Designing a minibinder for a rhodanese domain-containing protein

The target is a rhodanese domain-containing protein from leotiomyceta: MSIHTPPAGAQSIAQILEEARSHLQRISAAELLRELQDDEQPPTYVVDIRPAAQRAREGEAYLPEEIDGRHKILVIERNVLEWRFDPQADSRLKDIVDARGYDTRVVIGCSEGYTSSLAARELQRLGLQFATDLEGGFSAWRALLEAGANEGESSTPRP

The starting binder is: QFFALFREKFKPRNSDERMLLYRIIGRLRKAIAETGSEEEALREVAASFDEEERELLAKVLDRQ

The two are predicted to dock like this:
């Protein structure tokens, strides 16, 4: 049997990704902005899992000033993500996770949208049923925010 | 607890349904605190939905 023959039960990465996404309610940039502007929604944590080099090349993610504070961008690298959000983990982000436990709203973002879907699915498997990922990543998010700023001039300057 | 049981029955499948779930929970907490009556709070919150919210709620309940 060739070392290139998949063992019984193996899935390709494309199949694994498709299965992960079948469990997600993926959110577009426009949908996310509408959600964050709704004052009846609890705090949402938009998590940037991009490596530092990628953030340096592409720019840091941000929220409009009127929603920043109630909702937050968090930079949490992929390799520790589950431990930061598992309500049962000693290394959890206590201020965030202890407030709403398994109801914590997490939206994972990256640049290409592959790792974010897998990461969000793993958070769902921990019991975070409201975990999902951002379609089009932070590129789509930034484009939406820049288009709004140019049209309205109602935004306050970012720090 | 009431909110834990409610979450078991109301299973959102998209962002709009999740947003509705949280609006319901928040309004119920407020109404219970104000009236002291779970029954009256439920009636008050049920009356608070606009037409779009009622249609979405009906969709979710039809799946149950």
């Amino acid at each position: 049997m060739s070392i290139h023959t998949p063992p019984a039960g193996a899935q390709s990465i494309a199949q694994i990704l498709e299965e992960a996404r079948s469990h997600l309610q993926r959110i577009s940039a426009a949908e996310l902005l509408r959600e964050l502007q709704d004052d009846e929604q609890p705090p949402t944590y938009v998590v940037d899992i991009r490596p530092a080099a990628q953030r340096a090349r592409e720019g840091e993610a941000y929220l409009p000033e009127e929603i920043d504070g109630r909702h937050k961008i968090l930079v949490i690298e992929r390799n520790v993500l589950e431990w930061r959000f598992d309500p049962q983990a000693d290394s959890r982000l206590k201020d965030i996770v202890d407030a709403r436990g398994y109801d914590t709203r997490v939206v994972i973002g990256c640049s290409e949208g592959y790792t974010s879907s897998l990461a969000a699915r793993e958070l769902q498997r921990l019991g975070l049923q409201f975990a999902t990922d951002l379609e089009g990543g932070f590129s789509a998010w930034r484009a939406l925010l820049e288009a709004g700023a140019n049209e309205g001039e109602s935004s306050t300057p970012r720090p | 607890q009431f909110f834990a049981l409610f979450r078991e029955k109301f299973k959102p499948r998209n962002s709009d349904e999740r947003m509705l779930l949280y609006r319901i929970i928040g309004r119920l907490r407020k109404a219970i605190a104000e009236t002291g009556s779970e029954e009256e709070a439920l009636r008050e919150v049920a009356a608070s939905f606009d037409e779009e919210e009622r249609e979405l709620l009906a969709k979710v309940l039809d799946r149950q």

Nothing here has been measured; every structure and outcome is a computed prediction.

Q: Is the R23P variant predicted to bind the target less or more avidly than the starting sequence?

A: Far less avidly. Binder Arg23, in helix 2, forms a salt bridge with target Asp38 and rests against Glu40. With proline, no reliable complex emerges. Proline removes the charge and tends to disrupt helices, and either effect could be responsible.

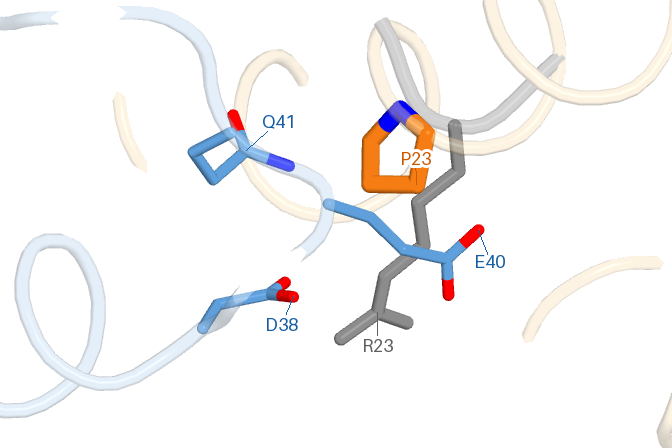
R23P overlaid on the earlier pose near target Asp38, Glu40 and Gln41, with the old side chain gray, the new one orange and target residues blue. Throughout, dashed lines are the polar contacts of just the one model drawn; the description keeps to bonds found in a majority of the models.

Q: A variant should be at least as good as the parent sequence, the best so far. Is R7A/R13A predicted to clear that bar?

A: Yes, and it surpasses it. In binder helix 1, Arg7 pairs with target Asp103, whereas Ala7 lies against Phe130. Binder loop residue Arg13 only grazes target Gln25, and Ala13 has no lasting contact. Binder Arg29 takes over the Asp103 salt bridge, Arg18 gains target Glu31 and Ile27, and Leu21 leaves Phe130. The interface seems to resettle, though neither swap can be credited alone. Both enter the parent sequence.

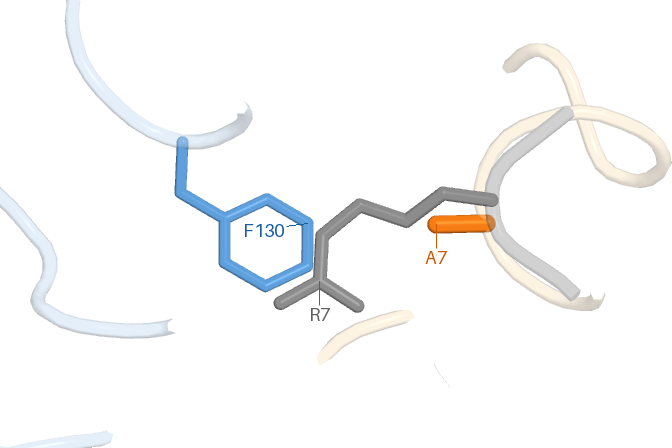
R7A near target Phe130, with the old binder overlaid on the new pose.

Q: Does the S15N/M19S variant weaken or strengthen the predicted association with the target?

A: It weakens it greatly. In binder helix 2, Ser15 touches target Glu31 and hydrogen-bonds to Arg34; Asn15 instead contacts Gln25, Arg26, Ile27 and Arg105. Binder Met19 lies against target Arg34, Glu35, Asp38 and Gln41, but Ser19 keeps only a backbone hydrogen bond to Gln41. Binder Arg18 also loses its Glu31 salt bridge. Lost packing and a shifted helix are plausible causes. The parent stays.

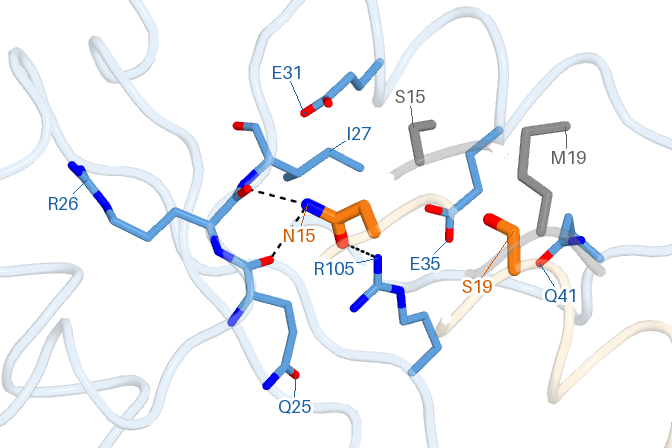
S15N/M19S among target Gln25, Arg26, Ile27, Glu31, Glu35, Gln41 and Arg105.

Q: Does M19E/R27M damage modelled binding to the target?

A: It does, severely. The variant has no dependable placement on the target. Binder Glu19 would bring negative charge toward target Glu35 and Asp38, while Met27, also in helix 2, cannot replace Arg27's salt bridge to target Glu40. Both swaps look ill suited to this acidic surface, but their effects cannot be separated.

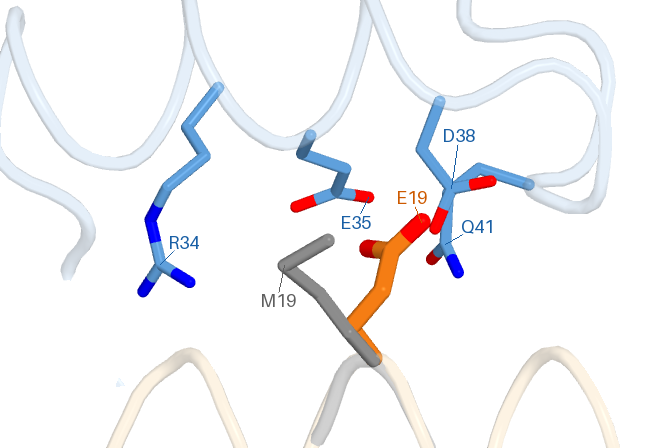
M19E overlaid on the parent pose near target Arg34, Glu35, Asp38 and Gln41.

Q: Does F3I compromise predicted binding relative to the parent sequence?

A: No, it roughly matches it. Phe3, in binder helix 1, only brushes target Asp103 and Gln129, and Ile3 brushes Asp103 alone. Binder Arg18 loses contact with target Ile27, at little apparent cost. Position 3 seems peripheral, and the parent keeps Phe3.

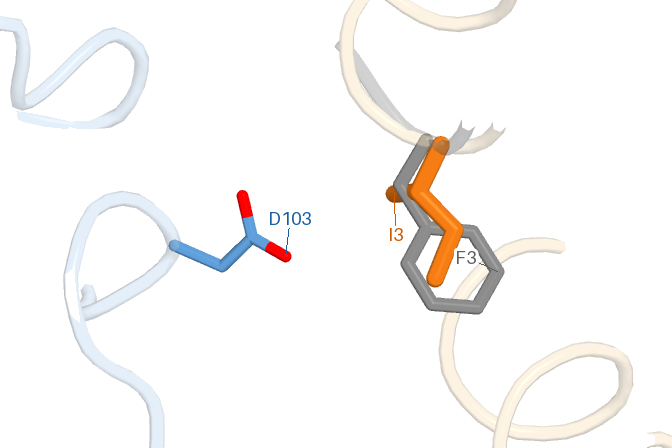
F3I beside target Asp103.

Q: Up, down or flat: predicted binding after D16V/R29Q?

A: Sharply down. Binder Asp16 and Arg29, both in helix 2, form salt bridges with target Arg34 and Asp103 respectively. The neutral replacements can form neither, and the complex becomes uncertain. Removing Arg29's charge from the vicinity of target Arg100 apparently does not compensate. Which swap costs more is unknown.

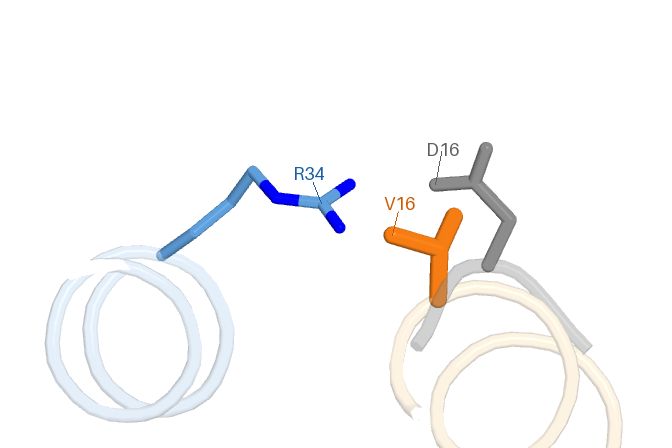
D16V overlaid on the parent pose near target Arg34.

Q: Is the M19Y variant expected to bind less or more avidly than the parent sequence?

A: Much less avidly. No convincing bound arrangement appears. Binder Met19 is slender and flexible, fitting among target Arg34, Glu35, Asp38 and Gln41, where a rigid tyrosine ring is probably too bulky. This single swap shows that position 19 matters in its own right.

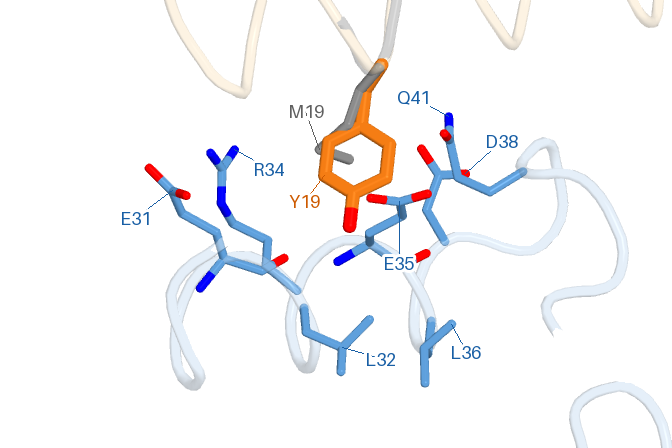
M19Y overlaid on the parent pose near target Glu31, Arg34, Glu35, Asp38 and Gln41.

Q: Is the Y22F variant predicted to be at least as good as the parent sequence?

A: Yes, and better. Tyr22, in binder helix 2, contacts target Glu35, Pro42, Arg105 and Phe130, and hydrogen-bonds to Arg105. Phe22 gives up that bond and the Glu35 contact but retains the other packing, while binder Arg29 gains packing against target Arg100. The ring seems to be what counts, and the hydroxyl may not repay the cost of shedding water. Phe22 joins the parent sequence.

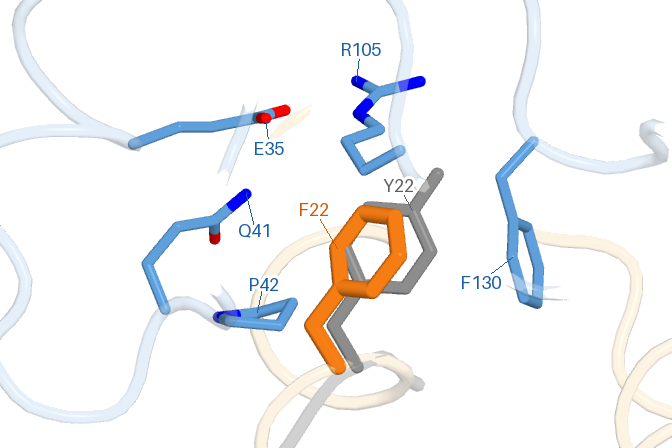
Y22F among target Glu35, Gln41, Pro42, Arg105 and Phe130.

Q: Does the A4R variant weaken or strengthen the modelled association?

A: It strengthens it. Ala4, in binder helix 1, scarcely reaches target Gln129. The longer Arg4 lies along Gln129 and hydrogen-bonds to the backbone of target Gly127, probably giving helix 1 an anchor on this loop. Arg4 is carried forward.

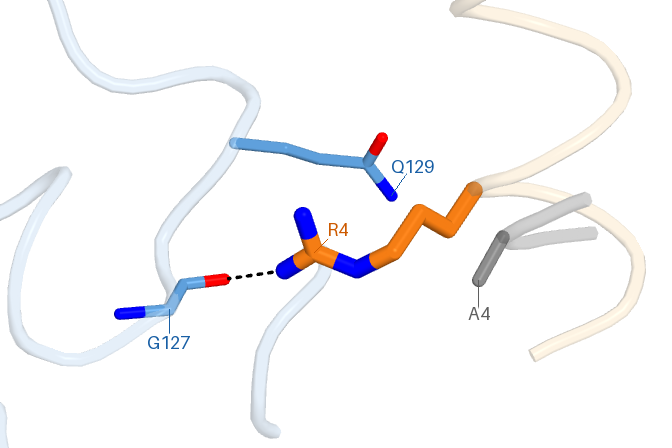
A4R beside target Gly127 and Gln129.

Q: Does E8R/G26D damage predicted binding?

A: It does; binding suffers. Neither Glu8 in binder helix 1 nor Gly26 in helix 2 has a persistent target contact. Arg8 merely skims target Gln129, Asp26 sits near the like-charged target Glu40, and binder Arg4 loses its bond to Gly127. Repulsion, the lost bond or both could explain the decline. The parent is unchanged.

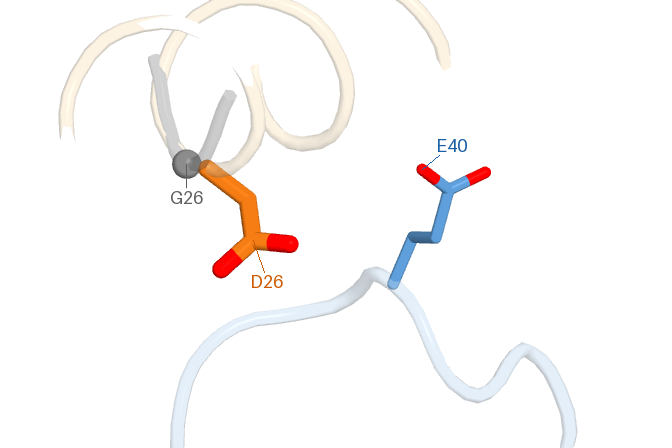
G26D beside target Glu40.

Q: Does A7R/M19Q compromise computed binding relative to the parent sequence?

A: Yes, it compromises it. Restoring binder Arg7 trades contact with target Phe130 for the Asp103 salt bridge. Binder Gln19 hydrogen-bonds to target Arg34 but lacks methionine's broad packing, and binder Arg4 lets go of Gly127 and Gln129. The new polar contacts apparently do not cover these losses, though the blame cannot be assigned to one swap.

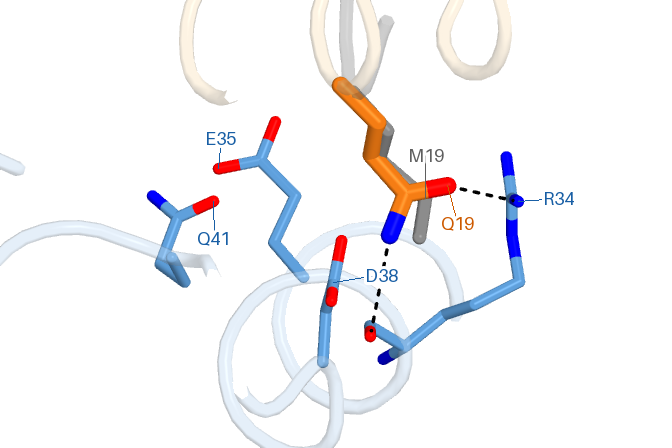
M19Q among target Arg34, Glu35, Asp38 and Gln41.

Q: Up, down or flat: modelled binding after I25V?

A: Down. Ile25, in binder helix 2, presses against target Phe130. Valine, one carbon smaller, hardly reaches the ring, suggesting that this hydrophobic contact needs the extra length.

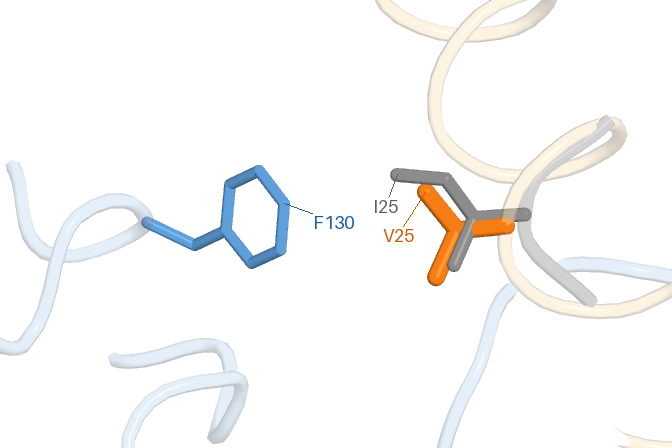
I25V beside target Phe130.

Q: Is the variant with G26D alone predicted to bind less or more avidly than the parent sequence?

A: Less avidly. Where binder Gly26 makes no stable contact, Asp26 lies against target Glu40, probably setting up repulsion between the two carboxylates. This swap is therefore unfavorable even without E8R.

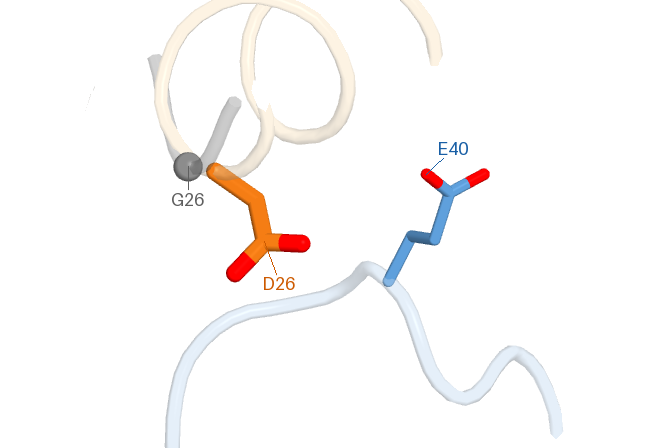
G26D with target Glu40.

Q: Is the M19V variant expected to match or beat the parent sequence?

A: No, it falls short. Binder Val19 still touches target Glu35 and Asp38 but loses methionine's contacts with Arg34 and Gln41, including the backbone hydrogen bond. Binder Phe22 picks up Gln41, evidently without making up the difference. Hydrophobicity alone seems insufficient; methionine's reach and unbranched shape probably matter too.

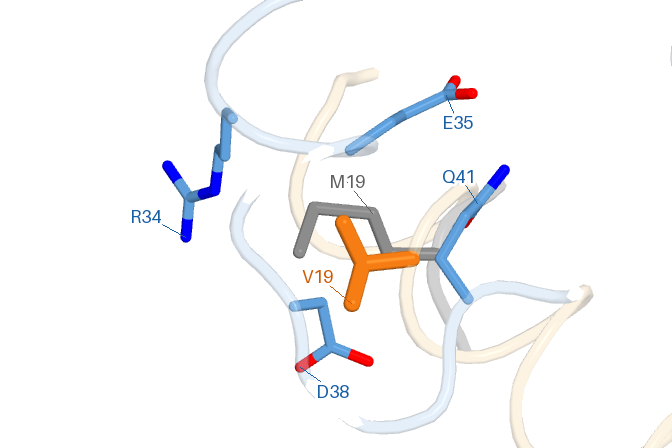
M19V among target Arg34, Glu35, Asp38 and Gln41.

Q: Does E8R by itself weaken or strengthen the predicted association?

A: It weakens it. Binder Arg8 adds only a glancing touch on target Gln129. One helical turn away, binder Arg4 gains contact with target Tyr102 but loses its Gly127 hydrogen bond, as it does in the E8R/G26D variant. Glu8 may help hold Arg4 in position, whereas a second arginine could push it away.

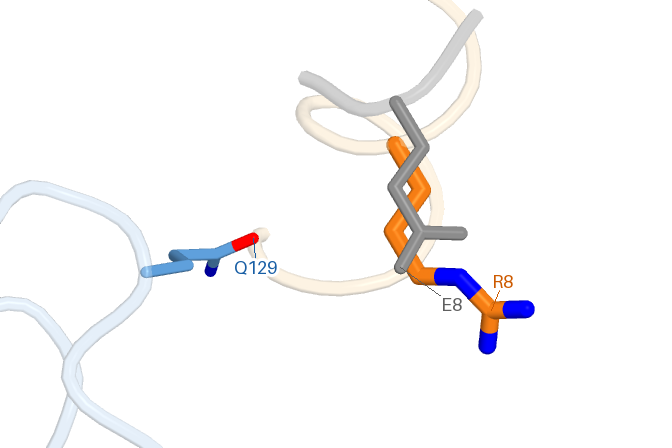
E8R beside target Gln129.

Q: Does R27Y damage computed binding to the target?

A: It does, badly. Tyrosine cannot reproduce the salt bridge from binder Arg27 to target Glu40, and the variant finds no well-defined position on the target. Together with the M19E/R27M result, this suggests that position 27 needs positive charge.

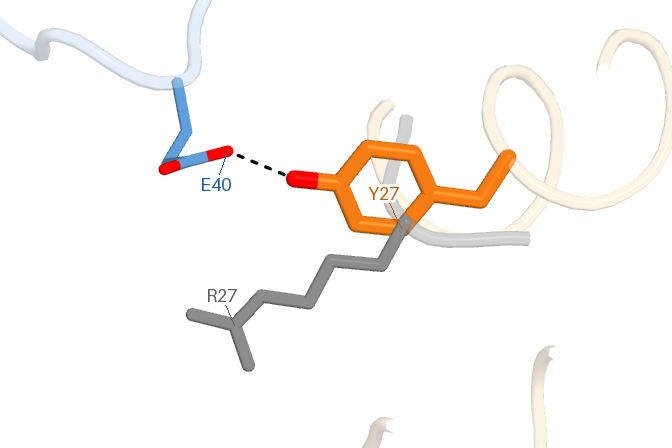
R27Y overlaid on the parent pose near target Glu40.

The best design carries A4R/R7A/R13A/Y22F and is predicted to bind far better than the start, with a confidently modelled interface: QFFRLFAEKFKPANSDERMLLFRIIGRLRKAIAETGSEEEALREVAASFDEEERELLAKVLDRQ

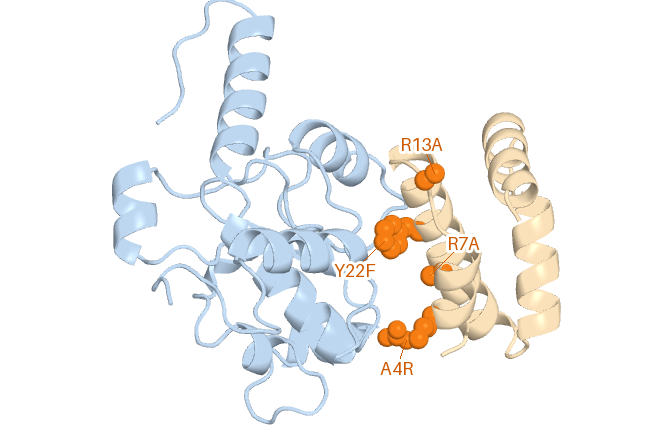
The final complex, with the target pale blue, the binder pale orange and side chains that differ from the start as orange spheres.

The predictions favor a binder whose helix 2 combines close packing with complementary charges. Binder position 19 does best with long, flexible methionine across target Arg34, Glu35, Asp38 and Gln41. Position 22 prefers phenylalanine to tyrosine against target Pro42, Arg105 and Phe130, and position 25 needs isoleucine's reach to Phe130. Binder arginines at 18, 23, 27 and 29 meet target Glu31 and Glu35, Asp38, Glu40 and Asp103 respectively, while binder Ser15 and Asp16 engage target Arg34. Among these charged pairs, the evidence is clearest for Arg27.

In helix 1, the predictions favor Arg4 reaching target Gly127 and Gln129, with Glu8 retained nearby; alanines at 7 and 13 are supported only as a pair. They argue against proline at 23, aspartate at 26 beside target Glu40, arginine at 8, a bulky ring or short side chain at 19, and swaps that remove helix 2's salt bridges.